Engineer: We start from a nanobody against Helicobacter HypA, a hydrogenase maturation factor.

The target sequence: MHEYSVVAALLETCMEYLESNNATAVTSIKISIGQRANIDKTLLESAFDVLKADFPQISNAKIDIITKKLMLTCKDCGGEFHNLSNPTYPFCNGKNTQITQGRDILLESLELEIKEKK

The starting binder: QVQLVESGGGLVQAGGSLRLSCGASGTSFTFLLRGWYRQASGKQRELVASILLSGTASYADSVKGRFTISRDNAKNTVYLQMNSLKPEDTAVYYCKAIEDDGFGVPIYWGQGTQVTVSS

Predicted structure:
């Protein structure tokens, strides 16, 4: 996954929220990247700084990027665990497990500036 | 080598319209971002409009409602439709492109096209 394409999708989402909320600017963005998302945080921050310059309503926004750990869920019993080296759920010994967190990039929050009229 | 070539500039009376085009050669890339900047004599280059690969666009406040950016990805061309032109729109207009090649962020600029709006 290319960091610049991730930022482009983020900017699209920001523009949608600006429009739907009648907002004048985005002031703060918080996103999470999964441990296994194959995203370089430093490159993502650089890509954001480069691309936001062409979007005046976003260009002053600060970005906060947090990392989320991998989480697996047992489909047999619904238990959750973080064992990266063994995908077997330790309490029921189920092997029917799936990754439910830690592969995604998620928009956690946006702070918007709303133009108030009297 | 990537080359951006602007066309469509010229002399027009106030209230008139022009359509700028910017083609790209020397690459098969579809650029992540295309844009238009302008620079009036004695002033800094300023953003006019930008457009992402998806078609999401952004505009400087001074041109909102009068200018429309669009792109034709199959032709690797970006357009700027300029309506209701004013003398203050007089400037050299530069085309911009940004690609993501995985190793850096090449930013490309055209050589510019003059737009002159007479009163």
């Amino acid at each position: 996954m290319h960091e610049y394409s991730v930022v482009a999708a983020l900017l699209e989402t920001c523009m949608e929220y600006l429009e739907s909320n009648n907002a004048t600017a985005v002031t703060s963005i918080k996103i999470s990247i999964g441990q296994r998302a194959n995203i370089d945080k430093t490159l993502l921050e650089s890509a954001f700084d480069v691309l936001k310059a062409d979007f005046p309503q976003i260009s002053n926004a600060k970005i906060d990027i947090i990392t989320k750990k991998l989480m697996l869920t047992c489909k047999d019993c619904g238990g959750e665990f973080h064992n990266l080296s063994n995908p077997t759920y330790p309490f029921c010994n189920g092997k029917n497990t799936q990754i439910t967190q830690g592969r995604d990039i998620l928009l956690e929050s946006l702070e918007l500036e709303i133009k108030e009229k009297k | 080598q990537v080359q951006l070539v602007e066309s469509g500039g010229g002399l027009v009376q106030a209230g008139g319209s022009l359509r700028l085009s910017c083609g790209a050669s020397g690459t098969s890339f579809t650029f992540l971002l295309r844009g238009w900047y302008r620079q009036a004599s004695g002033k800094q280059r300023e953003l006019v409009a930008s457009i992402l690969l998806s078609g999401t666009a952004s505009y400087a406040d001074s041109v909102k409602g009068r200018f429309t950016i669009s792109r034709d990805n199959a032709k690797n061309t970006v357009y700027l439709q300029m309506n209701s032109l004013k003398p203050e729109d007089t400037a050299v207009y530069y085309c911009k492109a940004i690609e993501d090649d995985g190793f850096g962020v090449p930013i490309y600029w055209g050589q510019g096209t003059q737009v002159t709006v007479s009163s």

How does it sit?

Analyst: Structures and outcomes here are all computed, not measured. Numbering runs sequentially along each chain, without an antibody scheme.

The binder's Leu33, Tyr37, Leu47, Ser50 and Lys96 surround target Asp54. From CDR2, Leu52, Ser54, Thr56 and Ser58 cover target Glu12, Met15 and Phe55. Leu32 of CDR1 joins Asp100 and Val105 of CDR3 around target Tyr4.

Engineer: Do tryptophan in place of binder Ser58 and aspartate in place of Ile98 reduce affinity?

Analyst: Yes, predicted affinity drops sharply, with no reliable pose. Ser58 rests on target Phe55, while Ile98 grazes target Leu51 and Asp54. Tryptophan may crowd its site, or aspartate may repel Asp54. The starting design remains our template.

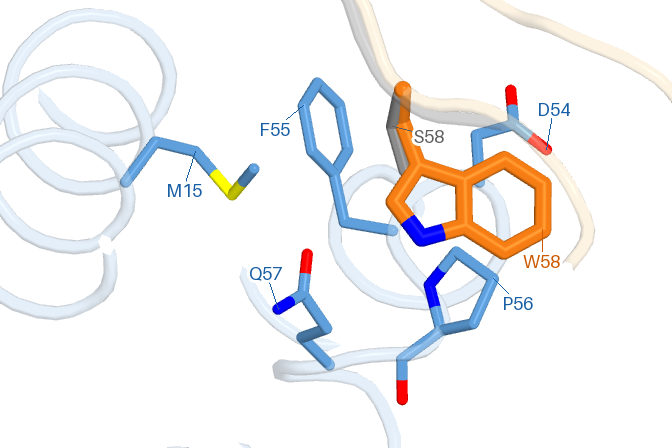
Tryptophan in place of binder Ser58, overlaid on the earlier pose near target Phe55 and Pro56, with the old side chain gray, the new orange and target residues blue. These views use one predicted model apiece and draw its polar contacts as dashes; the discussion ignores those that don't recur across predictions.

Engineer: What are glutamine in place of binder Tyr59 and leucine in place of Ile98 likely to do to binding?

Analyst: Enhance it, the prediction says. Position 59 still just brushes target Pro56, and the light contact at 98 shifts from target Leu51 and Asp54 to Val50 and Leu51. Binder Asp100 gains packing and a backbone hydrogen bond with target Met1, so CDR3 may settle differently. Neither change can be credited alone, and both enter the template.

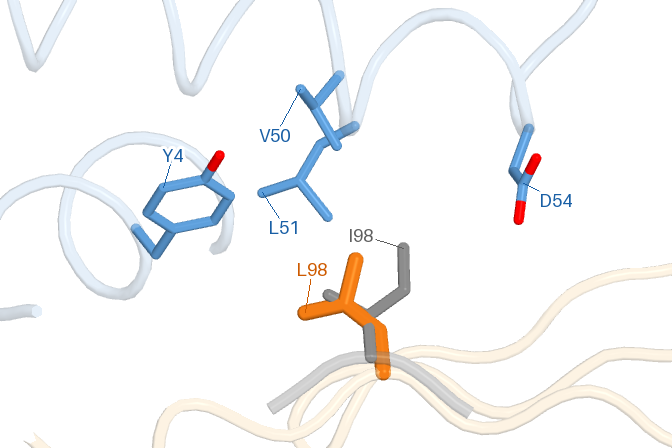
Leucine in place of binder Ile98, near target Val50, Leu51 and Asp54.

Engineer: Is binding preserved with tyrosine in place of binder Leu52?

Analyst: No, predicted binding is greatly reduced. In the template, Leu52 lies against target Ala8 and Phe55, a nonpolar patch. The variant has no dependable pose, perhaps because a larger ring with a hydroxyl fits poorly there.

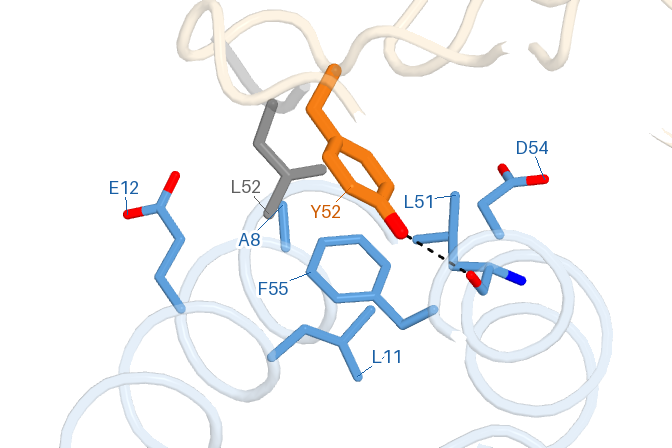
Tyrosine in place of binder Leu52, near target Ala8 and Phe55.

Engineer: With asparagine in place of Lys96, does the binder retain less affinity than the template?

Analyst: Yes, it is predicted to retain far less, and its placement becomes uncertain. Lys96 forms a salt bridge with target Asp54. Shorter, neutral asparagine cannot replace that, suggesting the charge pair anchors the interface.

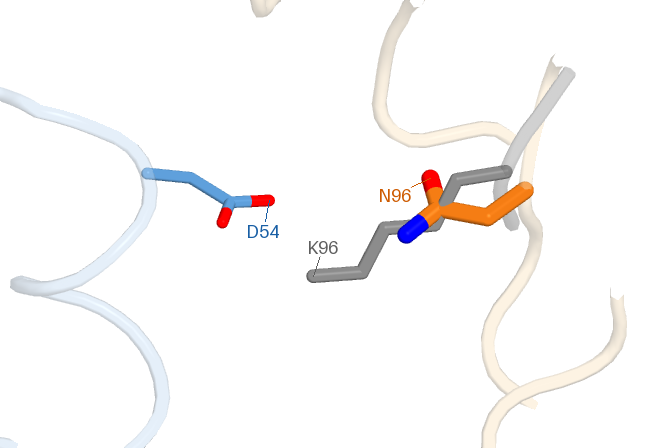
Asparagine in place of binder Lys96, overlaid on the earlier pose beside target Asp54.

Engineer: Determine whether binding rises with methionine in place of binder Leu32 and lysine in place of Ser50.

Analyst: No, modelled binding falls steeply, leaving no convincing complex. Leu32 meets target Tyr4 and Leu51, and Ser50 hydrogen-bonds to the backbone of target Asp54. Lysine may be too long for that spot, though methionine could also contribute.

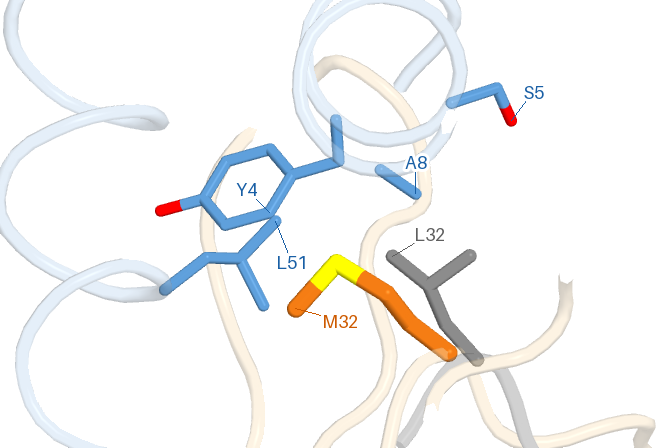
Methionine in place of binder Leu32, overlaid on the earlier pose near target Tyr4 and Leu51.

Engineer: Do tryptophan in place of binder Leu52 and asparagine in place of Ser54 reduce affinity?

Analyst: Yes, computed affinity decreases greatly, and no pose is trustworthy. Tryptophan may overfill the space by target Ala8 and Phe55, while asparagine may disturb the hydrogen bond serine makes to target Glu12.

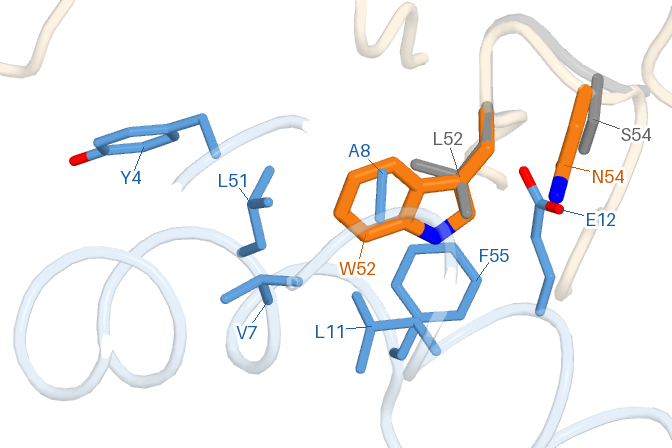
Tryptophan and asparagine in place of binder Leu52 and Ser54, overlaid on the earlier pose near target Ala8, Glu12 and Phe55.

Engineer: What's lysine in place of binder Asp100 likely to do?

Analyst: Diminish binding severely, by prediction. Asp100 hydrogen-bonds to the backbone of target Met1, whereas the variant finds no clear placement. Reversing the charge near the target's positive amino terminus is a plausible cause.

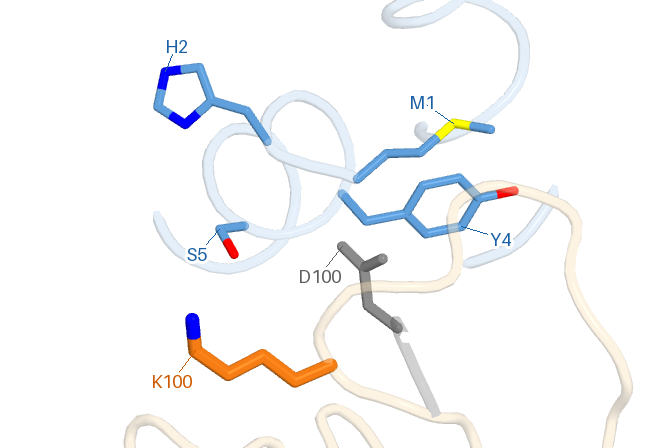
Lysine in place of binder Asp100, overlaid on the earlier pose near target Met1 and His2.

Engineer: Is binding preserved with tyrosine in place of binder Leu33 and asparagine in place of Ser50?

Analyst: No, it's expected to be much weaker, with the pose unresolved. Leu33 presses on target Leu51 and Asp54, and Ser50 holds that aspartate's backbone. Both replacements are larger and may crowd this cluster.

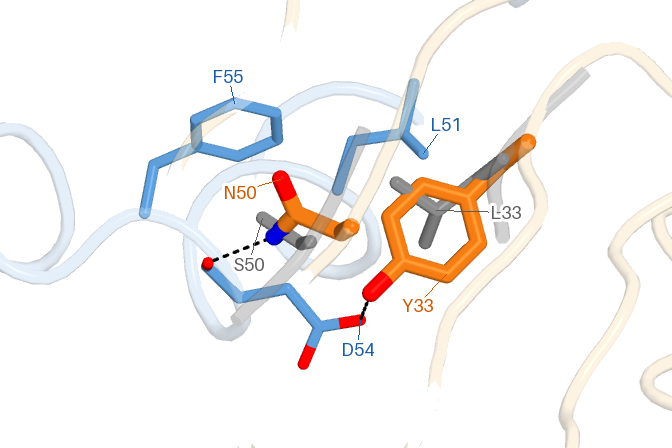
Tyrosine and asparagine in place of binder Leu33 and Ser50, near target Leu51 and Asp54.

Engineer: With proline in place of Gln59, does the binder retain less affinity?

Analyst: Yes, it retains less in the prediction. Either residue only skims target Pro56. Elsewhere, binder Leu52 trades target Ala8 for Glu12, binder Thr56 loses Glu12, and binder Leu98 gains packing against target Leu51. Proline's constrained backbone may shift CDR2, and glutamine stays.

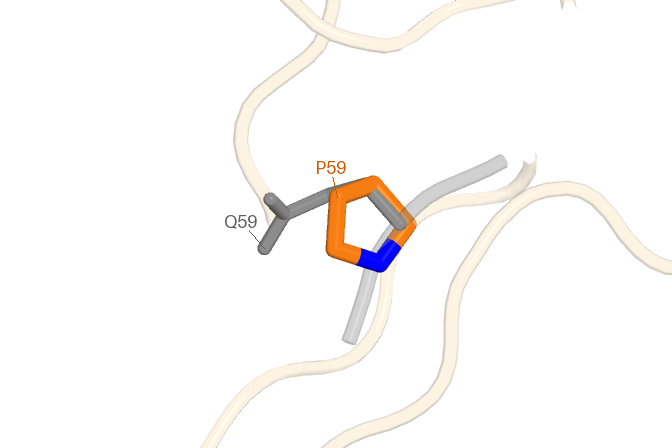
Proline in place of binder Gln59, with no target residue close enough to draw.

Engineer: Determine whether binding rises with threonine in place of binder Leu33 and alanine in place of Ser54.

Analyst: No, predicted binding falls a long way, without a credible pose. Threonine offers less nonpolar surface to target Leu51, and alanine lacks the hydroxyl that bonds to target Glu12. Either loss could matter.

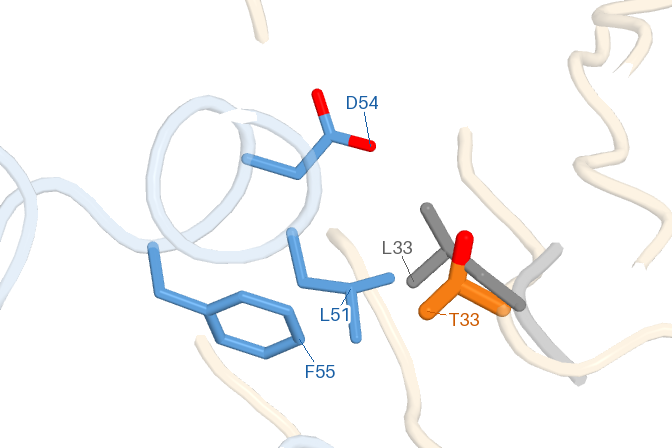
Threonine in place of binder Leu33, near target Leu51 and Asp54.

Engineer: Does isoleucine in place of both Leu32 and Leu52 reduce the binder's affinity?

Analyst: Yes, modelled affinity decreases sharply. Position 32 keeps target Tyr4 but loses Leu51, while position 52 keeps target Phe55 but exchanges Ala8 for Glu12. Isoleucine matches leucine in size but branches nearer the backbone, so shape seems to matter at one or both sites.

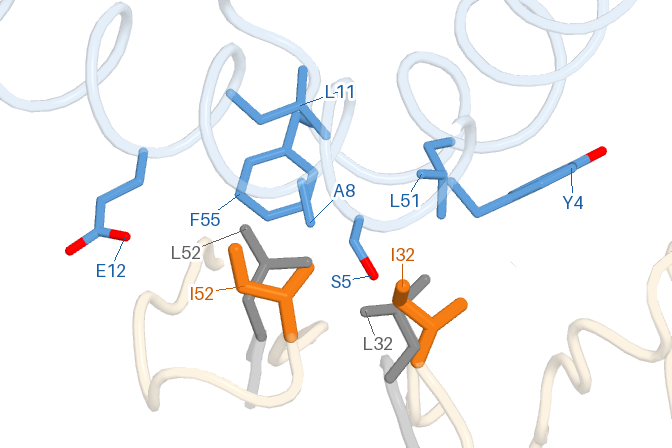
Isoleucines in place of binder Leu32 and Leu52, near target Tyr4, Ala8, Leu51 and Phe55.

Engineer: What are phenylalanine in place of binder Leu52 and tyrosine in place of Lys96 likely to do?

Analyst: Greatly diminish predicted binding, with no reliable docking. This round puts another ring by target Ala8 and Phe55 and removes the charge paired with target Asp54. Both resemble changes that fare badly alone.

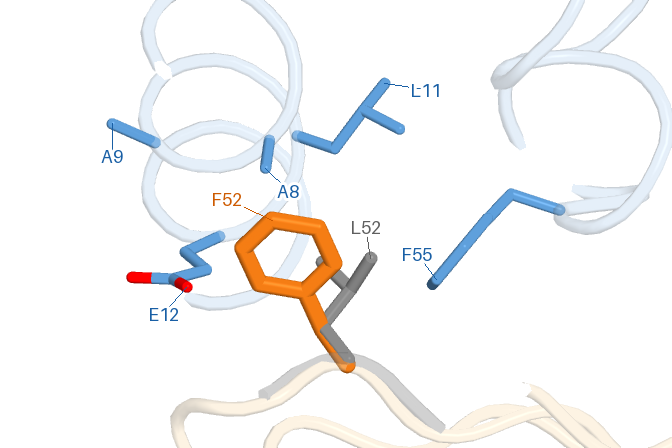
Phenylalanine in place of binder Leu52, overlaid on the earlier pose near target Ala8 and Phe55.

Engineer: Is binding preserved with methionine in place of binder Leu33 and threonine in place of Ser50?

Analyst: No, computed binding is far lower, and the pose is uncertain. Methionine is still nonpolar and threonine keeps a hydroxyl, so the fit around target Leu51 and Asp54 may depend on exact shape.

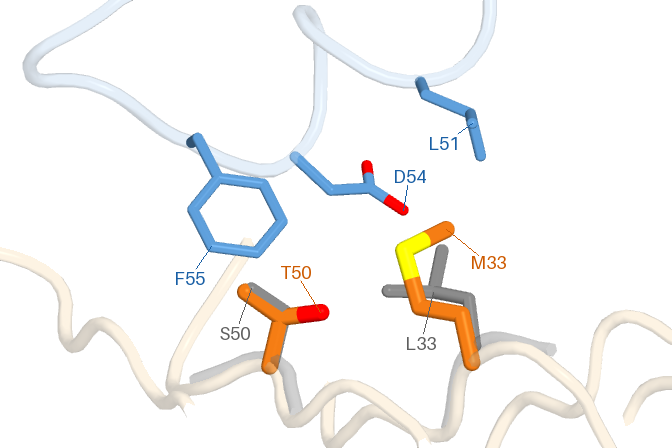
Methionine and threonine in place of binder Leu33 and Ser50, near target Leu51 and Asp54.

Engineer: With valine in place of Leu33 and methionine in place of Asp100, does the binder retain less affinity?

Analyst: Yes, far less is predicted, and no convincing arrangement emerges. Valine may fall short of target Leu51, while methionine gives up aspartate's polar grip on target Met1. Their effects cannot be separated.

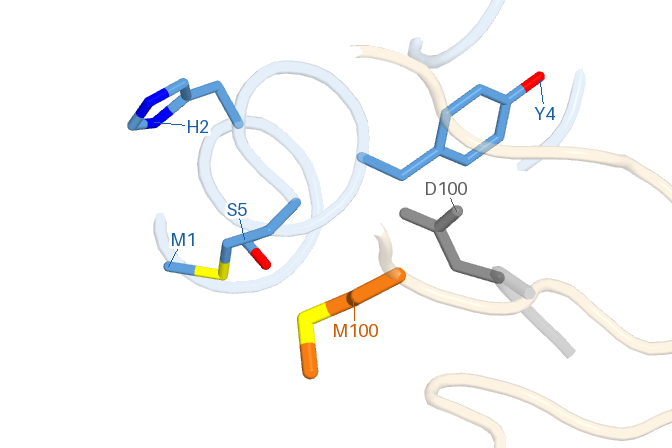
Methionine in place of binder Asp100, near target Met1 and His2.

Engineer: Determine whether binding rises with tyrosine in place of binder Phe103 and alanine in place of Val105.

Analyst: Yes, predicted binding rises, and both changes join the template. Neither ring at 103 contacts the target consistently, and alanine keeps valine's contact with target Tyr4. Binder Leu98 now nestles against target Leu51, while binder Asp100 leaves target Met1 to touch His2 and hydrogen-bond to Ser5. The smaller residue may let CDR3 reseat, but tyrosine could contribute too.

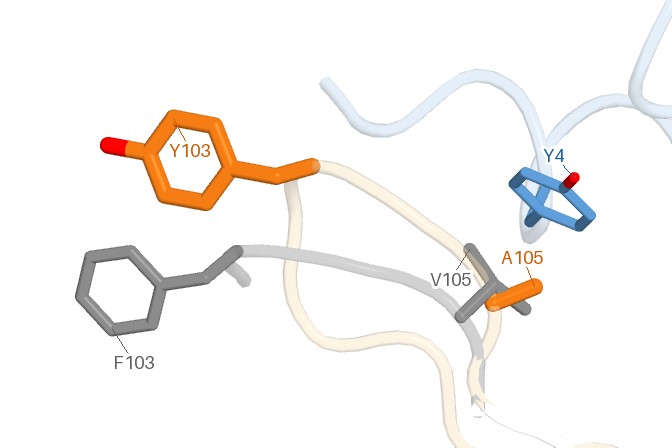
Tyrosine and alanine in place of binder Phe103 and Val105, with target Tyr4.

Engineer: Do histidine in place of binder Ser54 and isoleucine in place of Asp100 reduce affinity?

Analyst: Yes, expected affinity drops heavily. Histidine still meets target Glu12, through packing and a backbone hydrogen bond. Isoleucine loses aspartate's contacts with target His2, Tyr4 and Ser5, making only a backbone-to-backbone bond with Met1. That loss may be the cost, though this round doesn't isolate it.

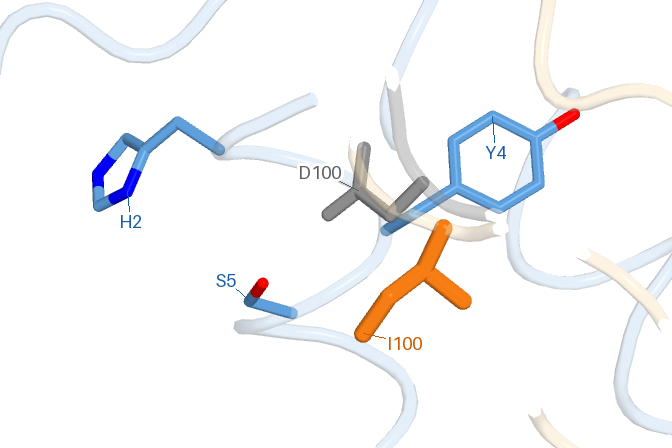
Isoleucine in place of binder Asp100, near target His2, Tyr4 and Ser5.

Engineer: What are tyrosine in place of binder Gln59 and methionine in place of Ala105 likely to do?

Analyst: Diminish binding, in the prediction. The restored tyrosine hardly reaches target Pro56. Methionine keeps target Tyr4 and adds Val50 and Leu51, and binder Asp100 regains its bond to target Met1. However, binder Leu32 trades target Tyr4 and Ala8 for Leu51, and binder Tyr37 loses packing against target Asp54. Methionine may gain its contacts by displacing its neighbours.

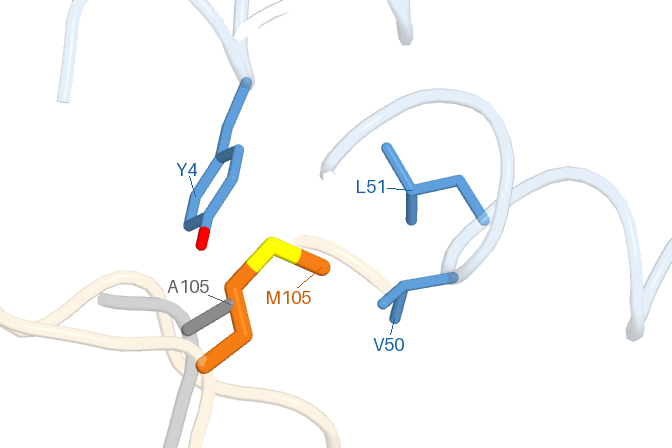
Methionine in place of binder Ala105, near target Tyr4, Val50 and Leu51.

Engineer: Is binding preserved with arginine in place of binder Ser54?

Analyst: Preserved and improved, the prediction says, so arginine is kept. Serine's hydrogen bond to target Glu12 gives way to a salt bridge and packing. A long, positive side chain suits that acidic helix residue, apparently outweighing binder Asp100's lost contact with target His2.

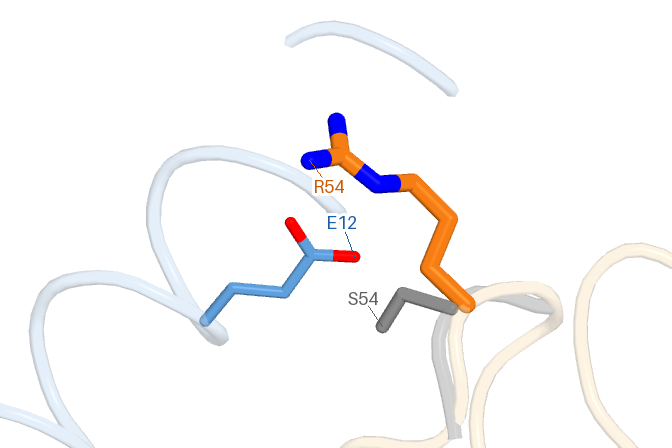
Arginine in place of binder Ser54, beside target Glu12.

Engineer: Which design is best overall?

Analyst: The one carrying Arg54, Gln59, Leu98, Tyr103 and Ala105. It is predicted to bind far better than the start, with a confidently modelled interface.

Its sequence: QVQLVESGGGLVQAGGSLRLSCGASGTSFTFLLRGWYRQASGKQRELVASILLRGTASQADSVKGRFTISRDNAKNTVYLQMNSLKPEDTAVYYCKALEDDGYGAPIYWGQGTQVTVSS

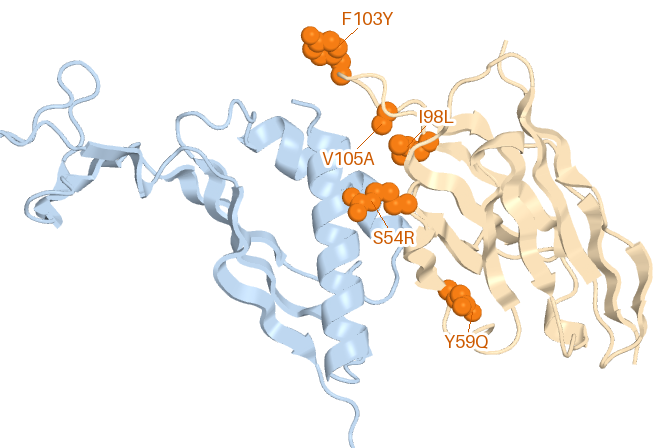
The whole final complex, with the target pale blue, the binder pale orange and side chains differing from the start as orange spheres.

Engineer: What does this target want from a binder?

Analyst: The predictions favor positive partners for its acidic residues: binder Lys96 for target Asp54, and binder Arg54 for target Glu12. Hydrogen bonds from binder Tyr37 and Ser50 complete the cluster around that aspartate.

They favor leucines at binder positions 32, 33 and 52, covering target Tyr4, Ala8, Leu51 and Phe55. In CDR3, they favor Asp100 near the target's amino terminus and Ser5. Binder Leu98 and a small residue at 105 also fit, though each arrives with a companion change.

They argue against aromatics at binder position 52, proline at 59, and losing the charge at 96 or 100. Enlarging binder Ser50 or reshaping those leucines also looks risky, on evidence from paired changes, even when the replacements seem conservative.